# Nanobody variants against a YbaK domain protein

The target was a YbaK/aminoacyl-tRNA synthetase-associated domain-containing protein from Bacillota, possibly a single domain of it.

Target sequence: MTPYEQVKSKLDELNISYDMVEHPPVYTMEEADKYIEGKVGIRTKSLFLTDNKKRRYYLVFMDDDKRLDMKQFGEIIGEKHLKFASENLLMEKLGLKPGFVSIFGLLNNTQKDVQVYFEKDIVSDIPLTFHPNDNTKTMFIGMDDLKKFLNSLGFSYHVVSI

Starting binder, a 123-residue nanobody: EVQLVESGGGLVQPGRSLTLSCAASGFTISDNYAGWYRQAPGKQRELVAAIVRHYTAYADSVKGRFTISRDNAKNSIYLQMNSLRPEDTALYYCAINEFKYRVGLITEMYFYWGQGTQVTVSS

The two are predicted to dock like this:
Amino acid sequence: MTPYEQVKSKLDELNISYDMVEHPPVYTMEEADKYIEGKVGIRTKSLFLTDNKKRRYYLVFMDDDKRLDMKQFGEIIGEKHLKFASENLLMEKLGLKPGFVSIFGLLNNTQKDVQVYFEKDIVSDIPLTFHPNDNTKTMFIGMDDLKKFLNSLGFSYHVVSI
Amino acid sequence: EVQLVESGGGLVQPGRSLTLSCAASGFTISDNYAGWYRQAPGKQRELVAAIVRHYTAYADSVKGRFTISRDNAKNSIYLQMNSLRPEDTALYYCAINEFKYRVGLITEMYFYWGQGTQVTVSS
Repeated sequence: MTPYEQVKSKLDELNISYDMVEHPPVYTMEEADKYIEGKVGIRTKSLFLTDNKKRRYYLVFMDDDKRLDMKQFGEIIGEKHLKFASENLLMEKLGLKPGFVSIFGLLNNTQKDVQVYFEKDIVSDIPLTFHPNDNTKTMFIGMDDLKKFLNSLGFSYHVVSI
Repeated sequence: EVQLVESGGGLVQPGRSLTLSCAASGFTISDNYAGWYRQAPGKQRELVAAIVRHYTAYADSVKGRFTISRDNAKNSIYLQMNSLRPEDTALYYCAINEFKYRVGLITEMYFYWGQGTQVTVSS
């Protein structure tokens, strides 16, 4: 079963509806946006972070046009030495390559040790955009459905202002 | 205390226009989520239009006819309703998010709702 088929299967199991656009492979939201131009949805980015000792892991979702203040976020969550996770750690924890990072990578987080954060400006009734673990597809899905997805996998989440 | 006050509703003929406004006090709208919702008798409340930061969204039934906007200087959101139809008849509500913080984390999110303003479209 492909990574996309695993996402689709899980969403079907939960009776979650979504809109989706298929396109050539893209590696940035800027590239994706030309194929989804005019469709309503917050263009999100997904950031996978870890502490200096690689013992705590954080998946942060925010508007693509905002920049994460790593120091501010660290102060809020009590981490002094945050950094972006390596490619190897991303594959180990989420089963994803760089450029594919997505909330749906949590299907592969069997240890349930990734902490989930949404930046407040993407928490609304407007759909969010994510790759369904496949960079040839962009999925438009509501925040309430994403909460249902997380809950079904046993993840909680936090909302932060950064 | 957060208050939302809608105005601009009324009785109009089909094909006419109305502008709804929602003035907020006790809270600064800024870039936060704000939306217009409507509820016709016997139906569920539905989202009509929404704005957060630079994003807008519209129900399919109103696309091309309705426009949401925000004026931060007046701490207000607006709904321009053109080409009104009888099926647009409803009580229109505005809603905005308010966030509560503890040590930089958001501990609560609330929708605050106005009392609503009636729009009636009939010949």

The target site included an acidic cluster (Asp63, Asp65, Asp121), a loop from Val123 to Ile126, and the C-terminal residues Val159 to Ser161 near helix residue Ile76. The binder's CDR2 faced the cluster, all three CDRs met the loop, and CDR3 reached the C-terminus. Numbering is sequential along each chain and follows no antibody scheme.

All structures and outcomes here were computed, and none was tested experimentally. Each variant was made from and compared with the working design, the best one so far.

1. After Gly104Ala, the predicted affinity for the target was lower. The glycine had only brushed target Ile76, Val160 and Ser161, and the variant could not be placed reliably on the target, so the contacts left the loss unexplained.

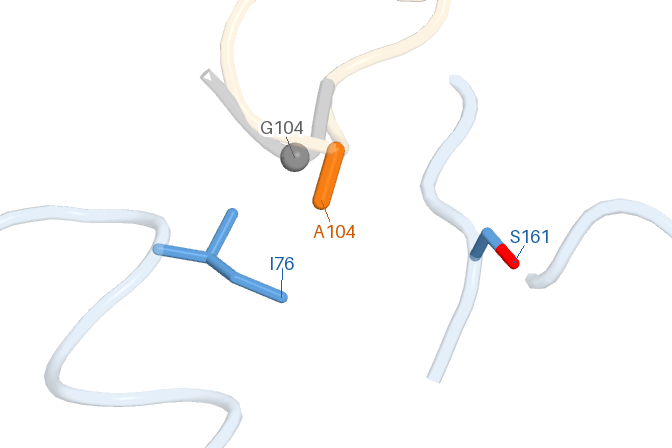
Gly104Ala near target Ile76 and Ser161, with the old side chain in gray, the new one in orange and target residues in blue. Here and below, any dashes link polar atoms that lie close in one sampled model; the text follows the consensus of the predictions, so the two can differ.

2. Val52Arg and Val103Leu were made together, and the predicted outcome was a steep decline in binding. Binder Val52 had rested against target Ile126, while Val103 had grazed target Ile76. No dependable binding arrangement emerged. A long, charged arginine may have suited that hydrophobic contact poorly, but neither mutation was tested alone.

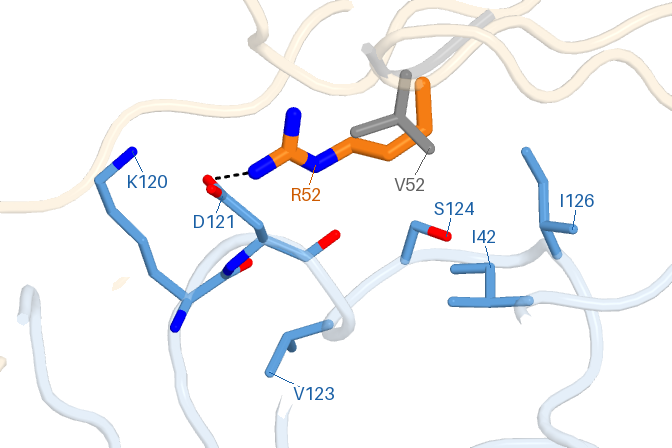
Val52Arg among target Ile42, Lys120, Asp121, Val123, Ser124 and Ile126.

3. Checked in silico, Leu105Ile looked like a wash. Leucine had lain against target Ile76 and Val160, whereas its isomer kept only Ile76. This suggested that the Val160 contact contributed little from this position. The starting sequence remained the working design.

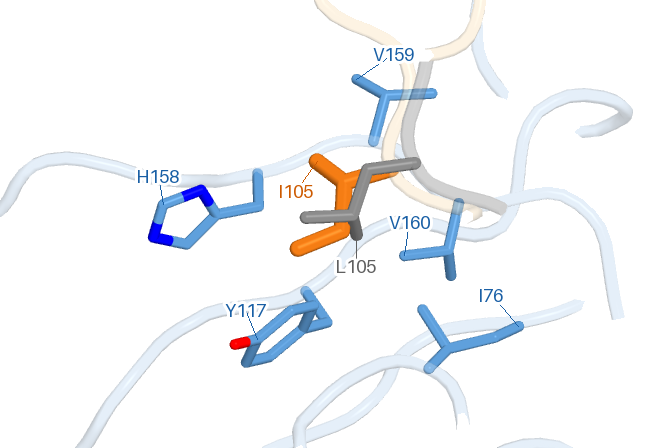
Leu105Ile beside target Ile76, Tyr117 and His158 to Val160.

4. With Tyr55Asp and Gly104Leu, the modelled affinity was far lower. The tyrosine had covered target Gly41 and Ile42 and hydrogen-bonded to Asp63 and the Arg43 backbone; the glycine had hardly engaged. The variant had no trustworthy pose. Aspartate plausibly sacrificed the ring's packing and repelled target Asp63, although the leucine may also have hurt.

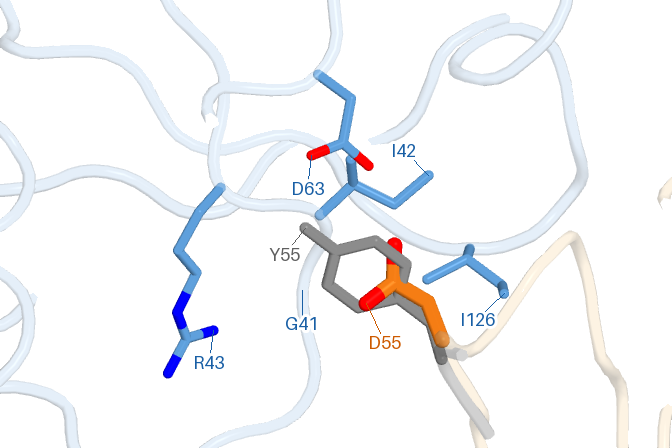
Tyr55Asp with target Gly41, Ile42, Arg43 and Asp63.

5. The binder received Val103Lys, and the computed outcome was an improvement. Lysine, like valine before it, only skimmed target Ile76, so its contacts did not account for the gain. This variant became the working design.

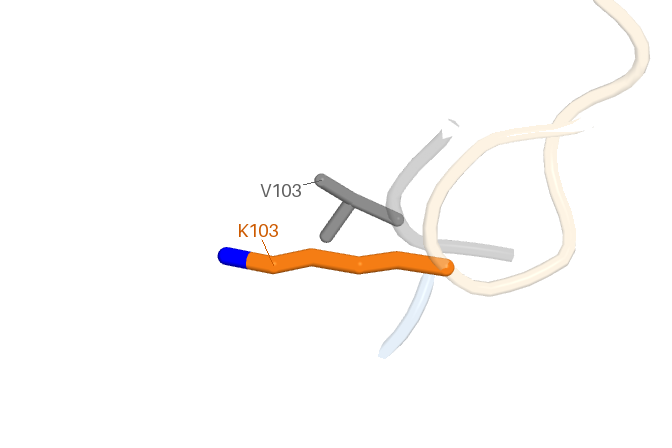
Val103Lys, with no target residue near enough to be drawn.

6. In silico, Arg53Gly with Gly104Arg looked like a major downgrade. Binder Arg53 had formed salt bridges to target Asp63, Asp65 and Asp121 and leaned on Lys66; glycine held none of these. The new Arg104 kept a backbone hydrogen bond to target Ser161, which Gly104 by now made, and added contacts with target Gln72 and Ile76. The lost charge pairing was the likelier cause.

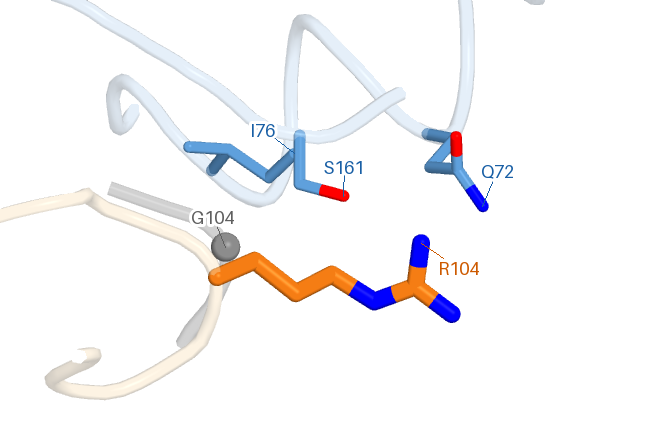
Gly104Arg beside target Gln72, Ile76 and Ser161.

7. After Tyr33Met and Arg53Gly, the expected affinity was far lower. Methionine preserved the tyrosine's packing against target Ser124 and Asp125, but the salt bridges to the acidic cluster vanished again, pointing to the missing arginine. New contacts from binder Asn32 to target Lys120 and from binder Val52 to target Ser124 did not compensate.

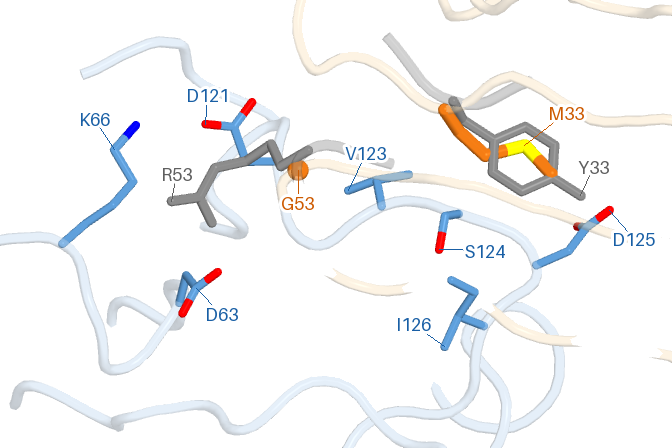
Tyr33Met and Arg53Gly with target Asp63, Lys66, Asp121, Ser124 and Asp125.

8. His54Arg and Asn97Leu were introduced, and predicted binding improved. Histidine had scarcely reached target Asp63 and Asp65, whereas the longer, positively charged arginine formed salt bridges with both. Binder position 97 stayed at the margin, with leucine lightly touching target Val123 and Ser124. The salt bridges offered the clearer explanation, though their effect was not isolated. Both mutations were carried forward.

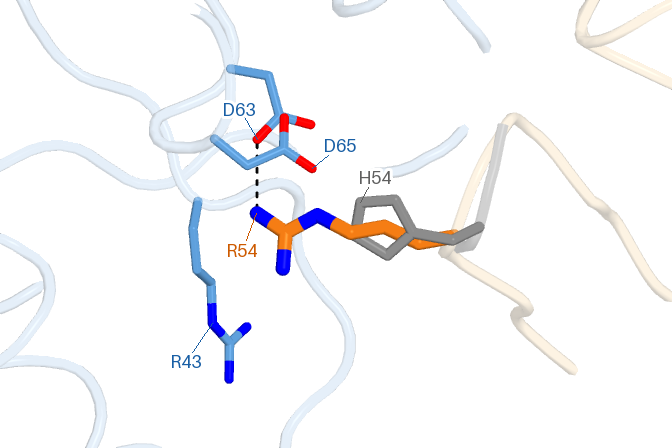
His54Arg facing target Arg43, Asp63 and Asp65.

9. Checked computationally, Tyr101Glu with Phe111Tyr looked like an upgrade. Phenylalanine had only approached target Asp125, and tyrosine's added hydroxyl allowed a hydrogen bond to it. Binder Tyr101 had no lasting contact at this stage, and glutamate just reached target Ser161. Binder Phe99 also gained packing against target Val123. The hydrogen bond was a plausible contributor, and both mutations joined the working design.

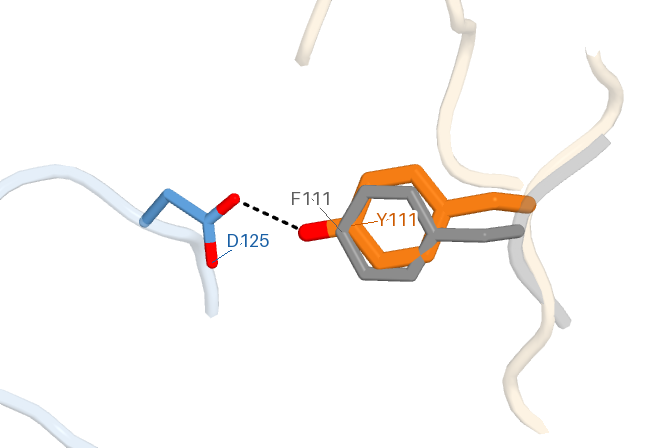
Phe111Tyr next to target Asp125.

10. After Tyr33Phe and Leu105Ile, the predicted affinity was about the same, and neither was kept. Phenylalanine covered target Ser124, Asp125 and Ile126 as tyrosine had, suggesting that this hydroxyl was dispensable. Isoleucine settled against target Ile76, where leucine's contact had become slight. Elsewhere, binder Glu101 gained a hydrogen bond to target Ser161, and binder Phe99 left target Val123.

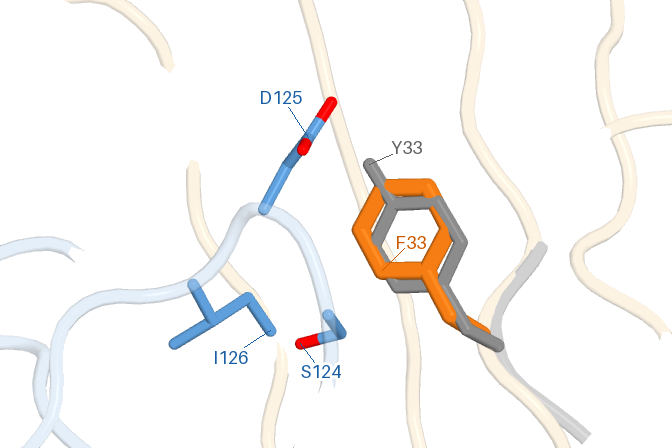
Tyr33Phe against target Ser124, Asp125 and Ile126.

11. Ala57Phe and Ile106Ser were applied, and the modelled result was a decline in binding. Phenylalanine kept alanine's contact with target Ile126 and added Val40. Serine retained the backbone hydrogen bond and packing with target Val159 but lost isoleucine's contacts with target Lys120 and Val160. Losing that nonpolar bulk may have outweighed the extra packing made by binder Phe99, Leu105 and Tyr111, though Ala57Phe could have contributed.

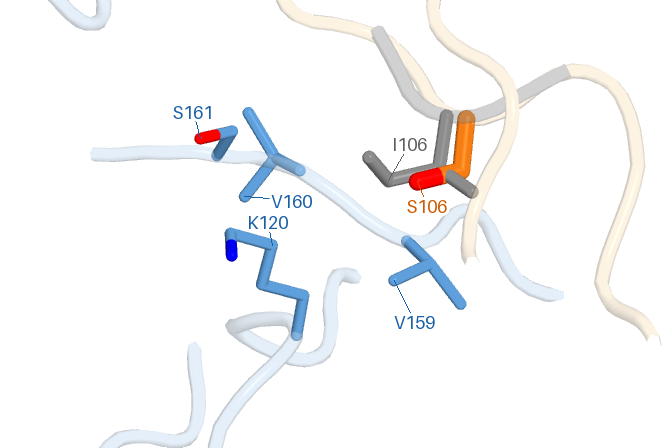
Ile106Ser with target Lys120, Val159, Val160 and Ser161.

12. In the computation, Ala50Ile with Tyr55Asn looked like a severe downgrade. Isoleucine extended alanine's packing from target Ile126 to Asp125. Asparagine still touched target Ile42 and hydrogen-bonded to Asp63, but lost the Arg43 backbone bond and the packing on Gly41 and Asp63. Among other shifts, binder Tyr33 replaced Tyr111 in bonding to target Asp125. Either the missing ring or crowding at that loop could have been responsible.

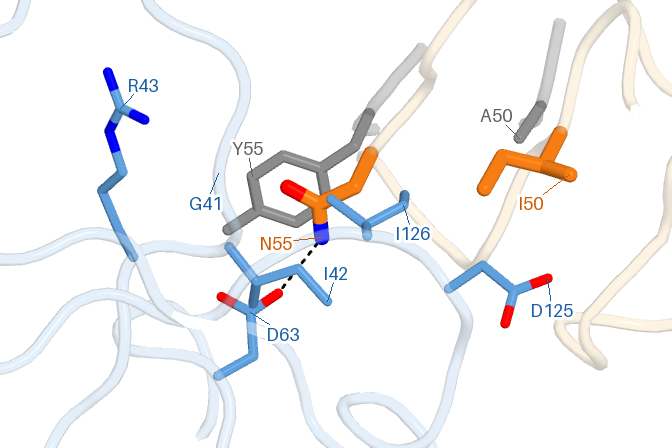
Tyr55Asn and Ala50Ile with target Gly41 to Arg43, Asp63, Asp125 and Ile126.

13. Following Arg53Gly and Leu105Ile, the computed affinity was lower. Glycine again gave up the salt bridges to target Asp63, Asp65 and Asp121, while isoleucine rested on target Ile76. Because Leu105Ile had been neutral before, the arginine's removal probably caused the drop, even with binder Arg54 alongside.

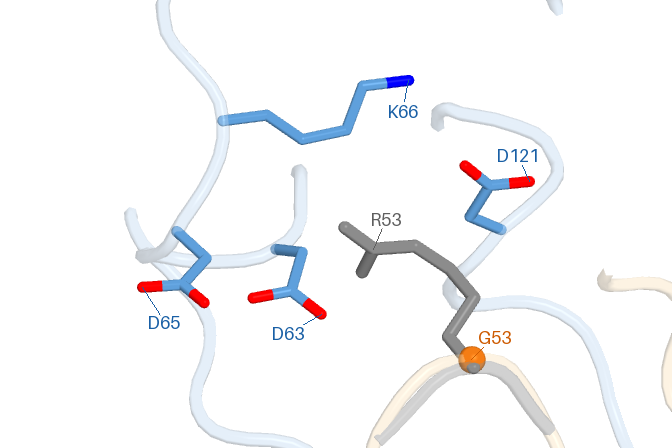
Arg53Gly facing target Asp63, Asp65, Lys66 and Asp121.

14. Phe99Gln and Ile106Val were made, with essentially no change in predicted binding. Glutamine stayed against target Lys120 and traded the ring's Val123 contact for a hydrogen bond to the Lys120 backbone. Valine lost target Val160 but kept Lys120 and the backbone bond to Val159. Binder Leu105 and Glu101 picked up target Val160 and Ser161, respectively, perhaps offsetting the losses. The working design stood.

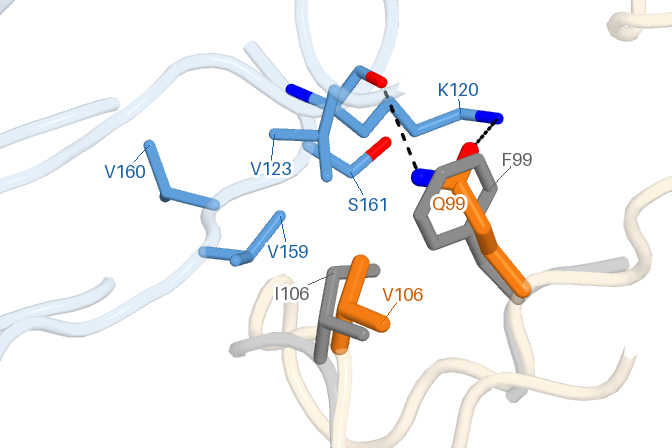
Ile106Val and Phe99Gln with target Lys120, Val123 and Val159 to Ser161.

15. Checked in silico, Tyr55Arg came out about even and was not adopted. Arginine exchanged tyrosine's packing and hydrogen bonds for a salt bridge to target Asp63. However, binder Arg54 lost its own bridge to that residue, and binder Arg53 sat near the like-charged target Lys66. The acidic cluster may already have had all the positive charge it could use.

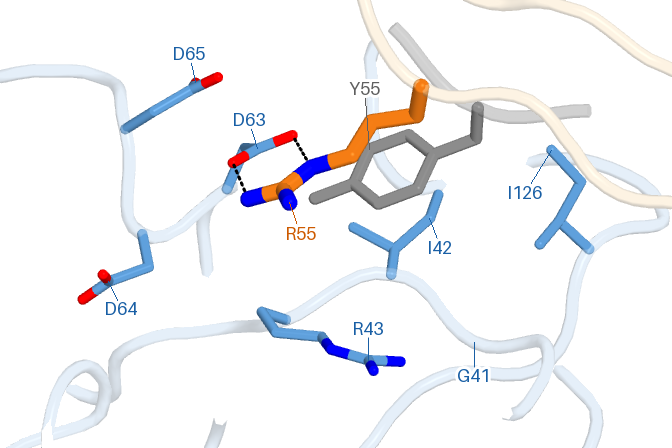
Tyr55Arg near target Gly41 to Arg43 and Asp63 to Asp65.

16. After Phe99Trp and Leu105Tyr, the expected affinity was about the same. Tryptophan kept the contact with target Lys120 but lost Val123. Tyrosine replaced leucine's glancing contacts with packing against target Ile76, Tyr117, His158 and Val160, plus a hydrogen bond to Tyr117. Either these additions mattered little or the mutations offset each other, and neither was retained.

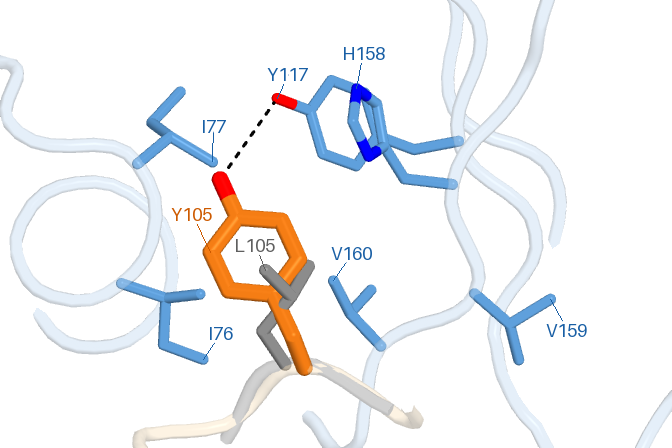
Leu105Tyr among target Ile76, Tyr117, His158 and Val160.

17. Gly104Asn was introduced, and modelled binding was essentially unchanged, so glycine stayed. Asparagine preserved the backbone hydrogen bond to target Ser161, added another to that residue's backbone and lay against target Ile76. Glycine was therefore not essential in this working design, although alanine had fared worse in the starting one.

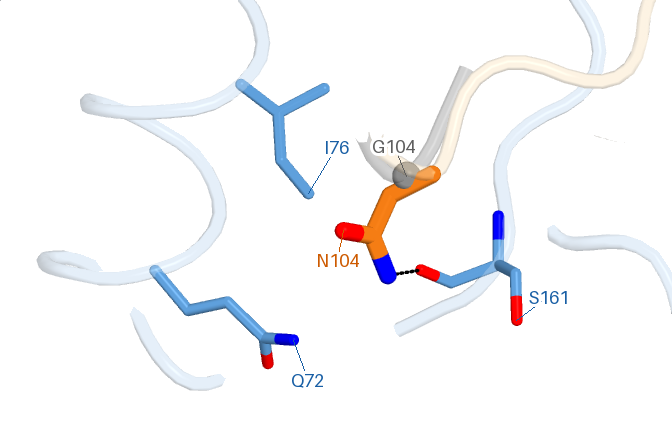
Gly104Asn beside target Gln72, Ile76 and Ser161.

18. In silico, Lys103Val with Ile106Val looked like a wash and was set aside. Binder position 103 still only skimmed target Ile76. Val106 held target Val159 and Val160 but released Lys120, while binder Glu101 gained a salt bridge to that lysine and contacts with target Ser161. These gains may have masked a cost of removing Lys103, or its earlier benefit may have depended on the surrounding sequence.

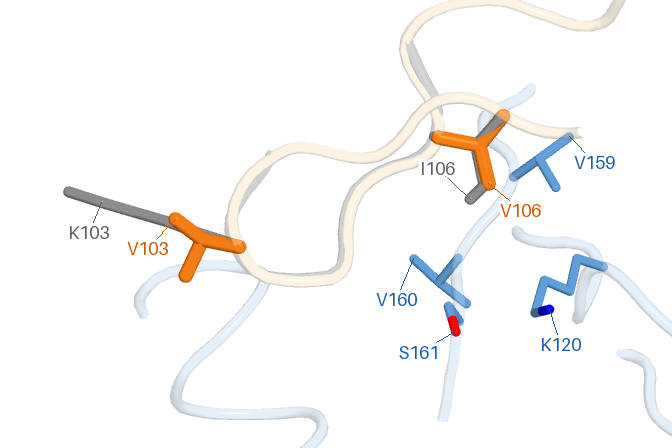
Ile106Val and Lys103Val with target Lys120 and Val159 to Ser161.

The best design overall was variant 9, which carried His54Arg, Asn97Leu, Tyr101Glu, Val103Lys and Phe111Tyr. It was predicted to bind far better than the start, and its interface was modelled with confidence.

Final sequence: EVQLVESGGGLVQPGRSLTLSCAASGFTISDNYAGWYRQAPGKQRELVAAIVRRYTAYADSVKGRFTISRDNAKNSIYLQMNSLRPEDTALYYCAILEFKERKGLITEMYYYWGQGTQVTVSS

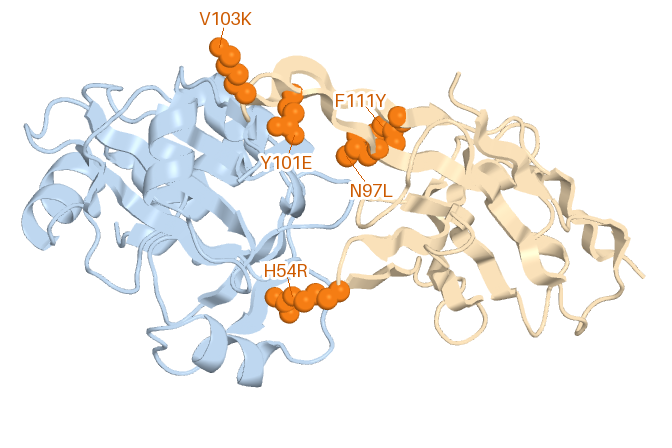
The final complex, with the target in pale blue, the binder in pale orange and side chains that differ from the start as orange spheres.

Against this target, the predictions favored arginines at binder positions 53 and 54, paired with the acidic cluster. Beside them, Tyr55 combined packing with hydrogen bonds, and of its replacements only arginine held level. At the target's Val123 to Ile126 loop, the favored binder offered an aromatic ring at 33, small nonpolar side chains at 50, 52 and 57, and hydrogen bonds from Tyr37 and Tyr111 to target Asp125.

Along the target's C-terminus, the predictions favored backbone hydrogen bonds from binder positions 104 and 106, with glycine or asparagine at 104 and isoleucine or valine at 106. Binder positions 99 and 105 tolerated varied side chains, and lysine at 103 helped in at least one background. The clearest things to avoid were glycine at 53 and, in the starting sequence, alanine at 104. Aspartate or asparagine at 55, serine at 106 and bulkier residues at 50, 52 or 57 also accompanied weaker predicted binding, though each was seen only alongside another mutation.